Scientist: What surface does this minibinder cover on the 3-oxoacyl-[acyl-carrier-protein] reductase MabA?

Target: MGSRFESKVVLITGATSGVGAAVARRVAAEGGAVVLGARGKEVGDRMTEELRASGGRAIFVPTDVTVEADVERLTAAAVHEFGRLDAAFNNAGAVNAFGDIESIDESGWRADLELNLTSVYYGLRHQVPALAASGGGAILNNASNLGVVGMGQVAPYVAAKHGVIGLTRAVALEAAGRGVRVNAVVSGAVDTPAFRNSMGATPEGEATIAALHPLGRIAAPDEIAAFCAFLLSDEAAFVTGAALAIDGGFTAR

Starting binder: MTLPEFMMLFWVMVQDPDDPDEPDPEDLKKKAEALLDFFYKVKKNKDDDEGVTKEEIELVIKEVKQFMKNNGLDDDDDDDRRRRRR

Colleague: A largely hydrophobic patch of helices and loops, interspersed with polar groups. All structures and binding effects here are computed predictions, not laboratory measurements. Each variant carries substitutions in the parent, the best binder so far.

Scientist: What does Asp21Glu/Leu35Arg/Glu63Arg do?

Colleague: Asp21 forms a salt bridge with target Arg46, Leu35 touches target Phe98, and Glu63 hydrogen-bonds to target Thr202. Predicted binding is weaker, with no reliable pose. Arginine may suit the Phe98 contact poorly.

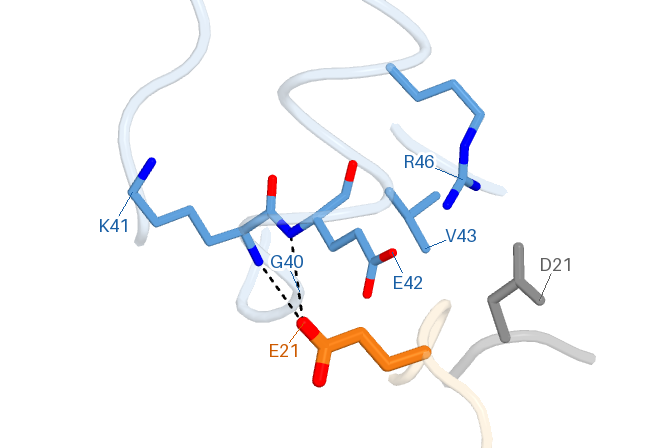
Asp21Glu near target Val43 and Arg46, with the old side chain gray, the new orange and target residues blue. Throughout, dashed lines are the polar contacts of just the one model drawn; only those that persist from model to model count as bonds in the text.

Scientist: And Ala34Lys/Phe38Tyr/Ile57Ala?

Colleague: Ala34 and Phe38 lie against target Phe98; Ile57 has no lasting target contact. Computed binding goes down, and the placement is uncertain. Lysine may crowd Phe98, or losing Ile57 may loosen the binder's fold.

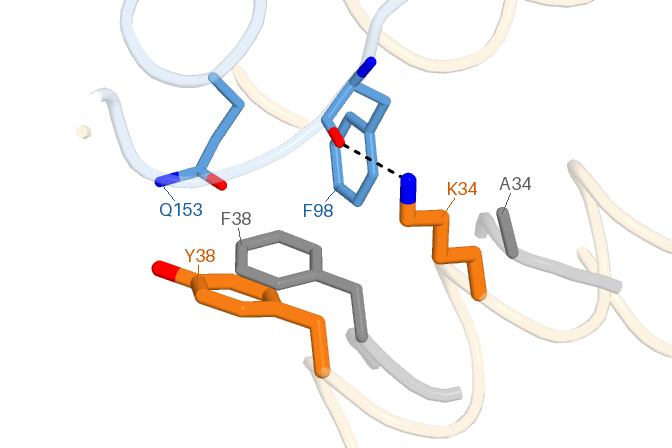
Phe38Tyr and Ala34Lys beside target Phe98 and Gln153.

Scientist: What about Leu9Arg/Trp11Gln/Phe38Tyr/Leu59Phe?

Colleague: Leu9 and Phe38 touch target Phe98 and Gln153, Trp11 meets target Ala189, Phe195 and Met199, and Leu59 has no steady partner. The predicted effect is positive, making this the parent. Arg9 and Tyr38 keep the Phe98 contact and hydrogen-bond to Gln153, with Arg9 also bonding to the target's Gly152 backbone. Phe59 reaches target Glu204, while Gln11 retains only Met199. The added bonds plausibly outweigh the lost packing.

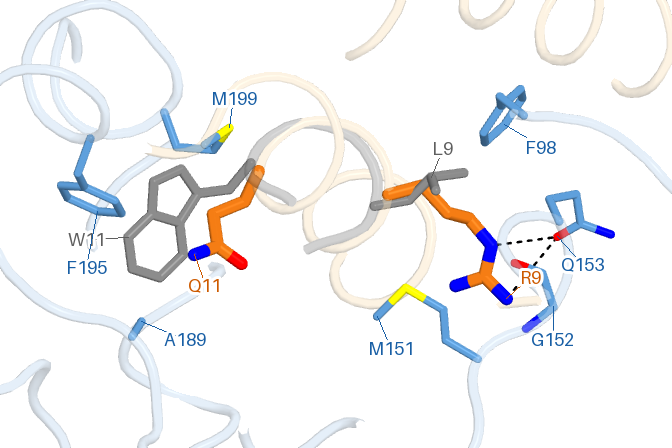
Leu9Arg and Trp11Gln with target Phe98, Gln153, Phe195 and Met199.

Scientist: How does Phe10Tyr/Met13Ser/Ala34Met fare?

Colleague: Phe10 rests on target Ser198 and Met199, Met13 and Ala34 on target Phe98. Predicted affinity is far lower, without a dependable pose. Serine probably gives up hydrophobic packing, while the larger replacements may not fit.

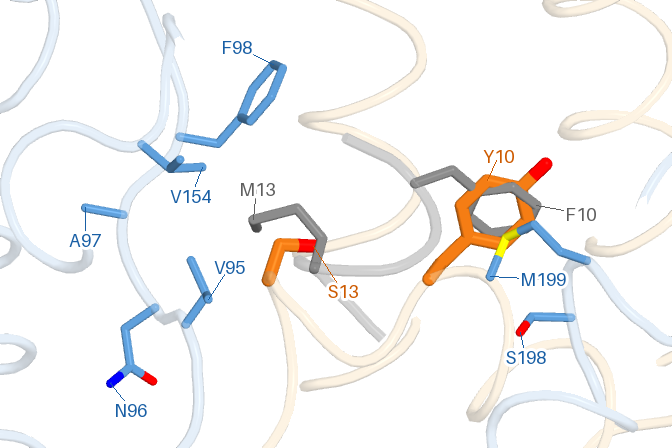
Met13Ser and Phe10Tyr, overlaid on the parent's pose, near target Val95, Phe98 and Met199.

Scientist: And Phe10Leu/Glu22Lys/Phe59Leu?

Colleague: Phe10 covers target Met199 and Phe59 meets target Glu204; Glu22 lacks a steady partner. Computed binding goes down sharply. No trustworthy pose emerges, but losing two broad aromatic faces could matter.

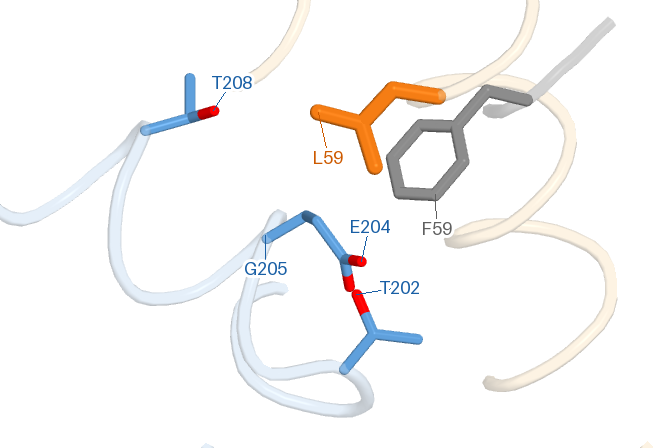
Phe59Leu near target Thr202 and Glu204.

Scientist: What happens with Phe10Ile/Ala34Ser/Leu35Ile/Glu63Asp?

Colleague: On the target, Phe10 contacts Met199, Ala34 and Leu35 contact Phe98, and Glu63 bonds to Thr202. Predicted binding is much weaker, the pose unresolved. Isoleucine branches near the backbone and may fit these helices poorly.

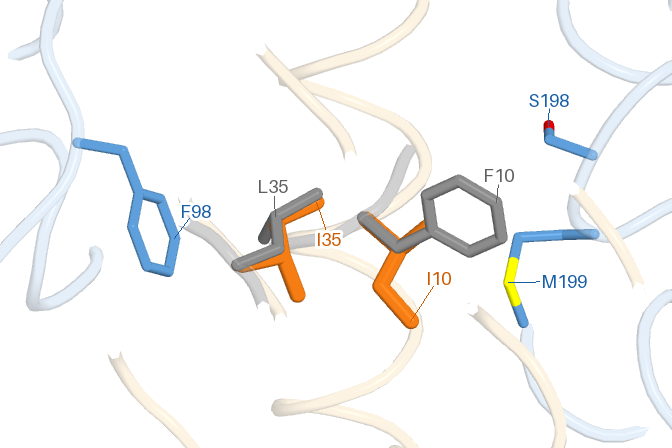
Phe10Ile and Leu35Ile with target Phe98, Ser198 and Met199.

Scientist: And Leu3Ser/Val14Leu/Asp19His/Glu22Gln?

Colleague: Val14 touches target Met199, Leu3 grazes target Thr208, Asp19 grazes target Thr16 and Ser17, and Glu22 has no regular contact. The predicted effect is strongly negative, with no settled pose. Such sparse contacts don't explain it.

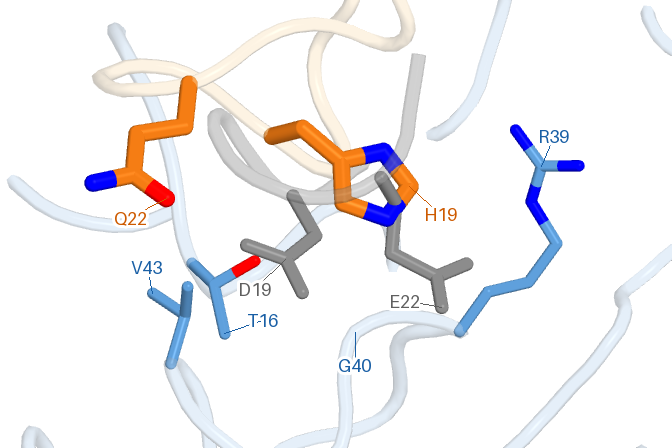
Asp19His and Glu22Gln near target Thr16 and Val43.

Scientist: What does Gln11Trp/Pro17Gln/Asn71Tyr do?

Colleague: Gln11 touches target Met199, Pro17's backbone bonds to target Ser17, and Asn71 bonds to target Asn197. Predicted affinity is higher, and this becomes the parent. Trp11 regains target Ala189 and Phe195. Gln17 and Tyr71 keep those hydrogen bonds and add packing against target Ala194 and Asn197, respectively. Refilling a hydrophobic hollow with the large indole ring probably helps, though its share isn't isolated.

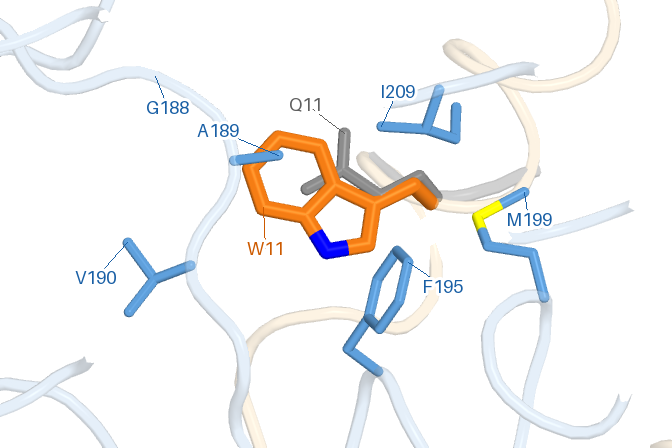
Gln11Trp among target Ala189, Phe195 and Met199.

Scientist: How about Arg9Thr/Asp19Ile/Lys31Thr/Tyr38Leu?

Colleague: Arg9 and Tyr38 bond to target Gln153, and Lys31 to the target's Val95 backbone; Asp19 touches target Val43. Computed binding goes far down, leaving no credible pose. The shorter replacements probably cannot preserve those bonds.

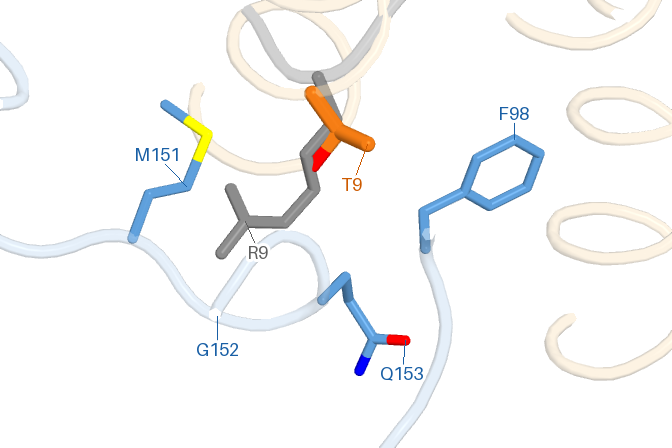
Arg9Thr beside target Gly152 and Gln153.

Scientist: And Pro4Ala/Met7Leu/Pro23Val/Gln66Asn?

Colleague: Pro4 touches target Thr208 and Leu212, and Met7 touches target Met199, Thr208 and Ile209; the others lack steady partners. Predicted binding is stronger, so these carry forward. Leu7 keeps all three contacts, Ala4 only Leu212. Binder Asp18 gains hydrogen bonds to target Thr192 and the Gly18 backbone, while Gln17 loses its bond to target Ser17. Removing Pro23 may let the binder's loop settle differently.

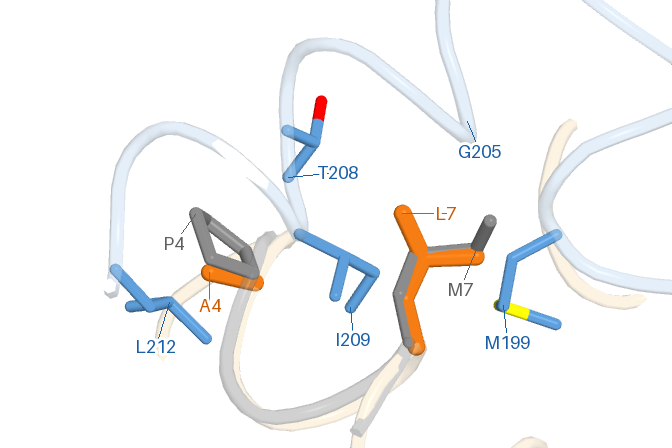
Met7Leu and Pro4Ala against target Met199, Thr208 and Leu212.

Scientist: What about Arg9Met/Glu22Asp/Tyr38Phe?

Colleague: Arg9 bonds to target Gly152 and Gln153, Tyr38 bonds to Gln153, and Glu22 now touches target Val43. The predicted effect is negative. Asp22 keeps its contact, and Met9 and Phe38 still meet target Phe98 and Gln153, but without hydrogen bonds. That suggests this site rewards polar tips as well as packing.

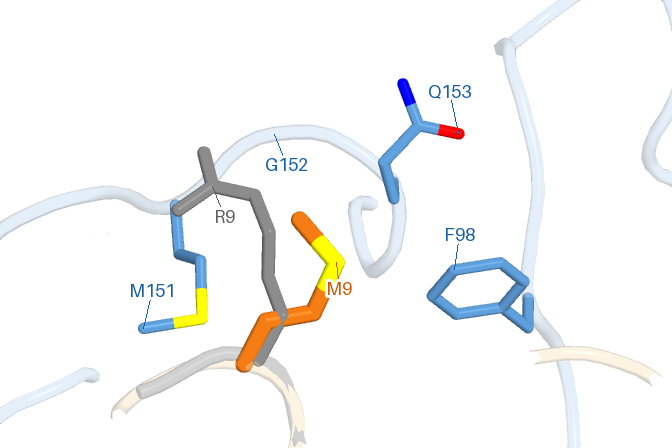
Arg9Met with target Phe98, Gly152 and Gln153.

Scientist: And Ala4Arg/Phe10Ile/Tyr38Ala/Phe59Val?

Colleague: The parent's residues touch target Leu212, Met199, Phe98 and Glu204, respectively. Predicted affinity is much lower, and the binder has no clear placement. Removing three aromatic rings likely strips away considerable packing.

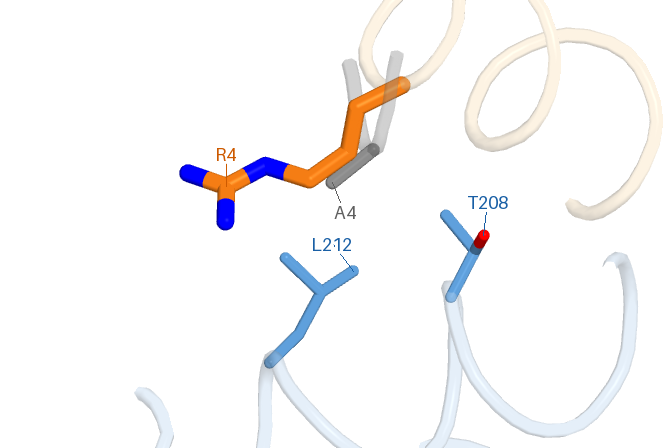
Ala4Arg near target Thr208 and Leu212.

Scientist: How does Ala4Leu/Met8Leu/Arg9Gln compare?

Colleague: Ala4 meets target Leu212, Met8 nestles among target Met151, Ile209, Leu212 and Phe250, and Arg9 bonds to target Gly152 and Gln153. Computed binding goes down steeply, with no reliable pose. Leucine may fit less readily than flexible methionine, and glutamine lacks arginine's reach.

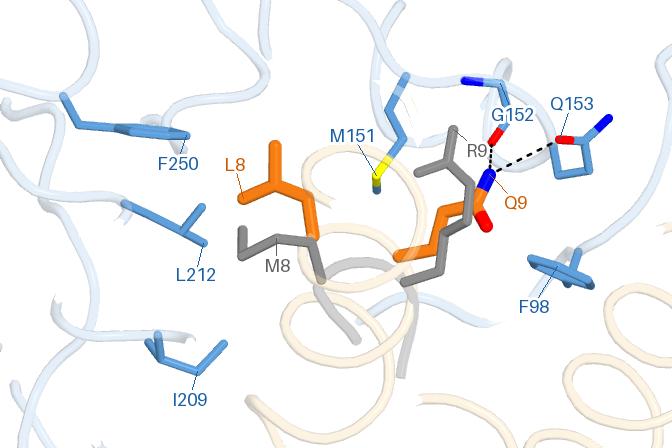
Arg9Gln and Met8Leu with target Met151, Gln153 and Phe250.

Scientist: And Val12Leu/Gln15Ala/Lys41Ile/Tyr71Ala?

Colleague: Val12 touches target Val95, Leu146 and Met151. Gln15 and Tyr71 hydrogen-bond to target Tyr157 and Asn197, respectively, and Lys41 forms a salt bridge with target Asp100. Predicted binding is far weaker. Leu12 keeps valine's partners, but all three polar links vanish, which seems the likelier cause.

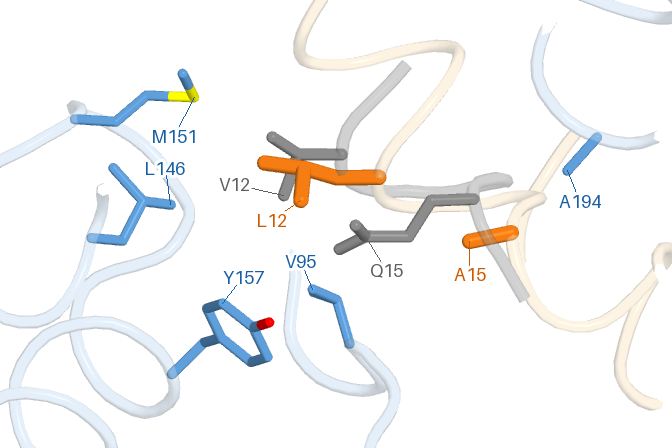
Val12Leu and Gln15Ala near target Val95, Leu146 and Tyr157.

Scientist: What does Glu63Leu/Asn70Ile/Asp75Pro do?

Colleague: Glu63 skims target Ser198, Ala201 and Thr202, Asn70 skims target Asn197, and Asp75 has no steady contact. Computed binding goes up, giving a new parent. Leu63 remains peripheral, but Ile70 sits against Asn197. Binder Val12 gains target Tyr157, and Phe59 gains target Thr202. Closer packing may explain the gain.

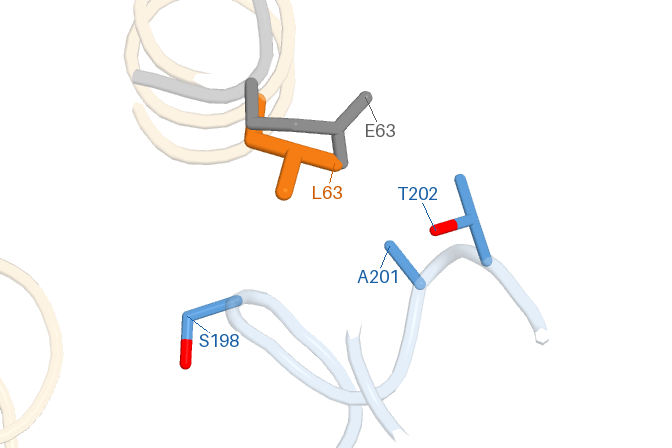
Glu63Leu beside target Ser198, Ala201 and Thr202.

Scientist: And Phe10Trp/Met13Ile/Asp18Met/Tyr38Asp?

Colleague: Phe10 covers target Met199, Met13 and Tyr38 touch target Phe98, and Asp18 bonds to target Gly18, Thr192 and Ala194. The predicted effect is heavily negative, the pose uncertain. Methionine presumably cannot replace aspartate's bonds, and a carboxylate may suit Phe98 poorly.

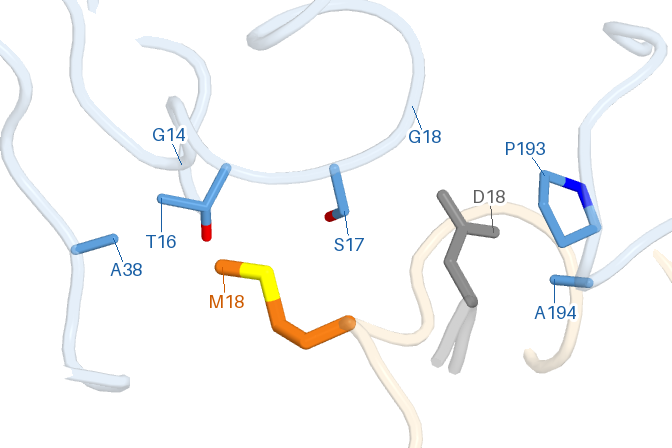
Asp18Met, overlaid on the parent's pose, near target Gly18, Pro193 and Ala194.

Scientist: What about Leu3Arg/Leu35Ile/Phe59Tyr/Leu63Ile?

Colleague: On the target, Leu3 touches Thr208, Leu35 touches Phe98, Phe59 spans Thr202, Glu204 and Gly205, and Leu63 brushes Thr202. Predicted affinity is far lower. Tyr59 adds hydrogen bonds to Thr202 and the Gly205 backbone, Arg3 and Ile63 keep similar contacts, but Ile35 scarcely reaches Phe98. Lost packing may outweigh the new bonds.

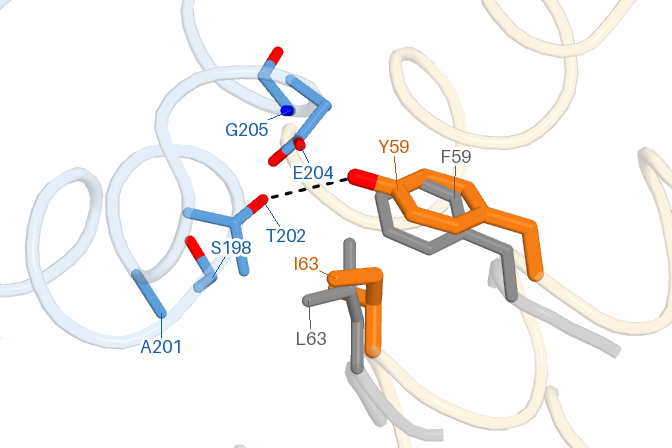
Phe59Tyr and Leu63Ile near target Thr202, Glu204 and Gly205.

Scientist: Which design is best overall?

Colleague: The parent formed by Glu63Leu/Asn70Ile/Asp75Pro, with a confidently modelled interface and far stronger predicted binding than the start: MTLAEFLMRFWVMVQDQDDPDEVDPEDLKKKAEALLDYFYKVKKNKDDDEGVTKEEIEFVIKLVKNFMKIYGLDPDDDDDRRRRRR

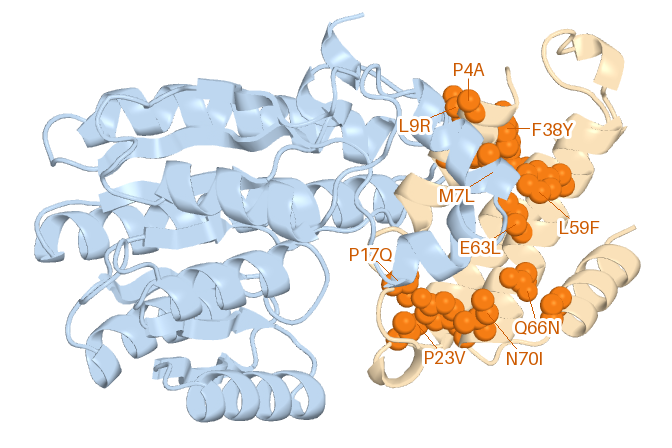
The final complex, with the target pale blue, the binder pale orange and side chains differing from the start as orange spheres.

Scientist: So what does this target want?

Colleague: The predictions favor a hydrophobic first helix: binder Leu7, Phe10 and Trp11 around target Met199, and Met8 and Val12 against target Met151. Binder Met13, Ala34 and Leu35 surround target Phe98, while Arg9 and Tyr38 both cover that ring and bond to target Gln153. Binder Gln15, Asp18, Lys31 and Lys41 supply polar anchors, and Phe59, Phe67, Ile70 and Tyr71 add bulky packing from the third helix.

Because substitutions come in groups, individual roles remain inferences. Still, the predictions argue against replacing binder Phe10, shortening Arg9, removing the polar anchors, or crowding or thinning the packing around target Phe98.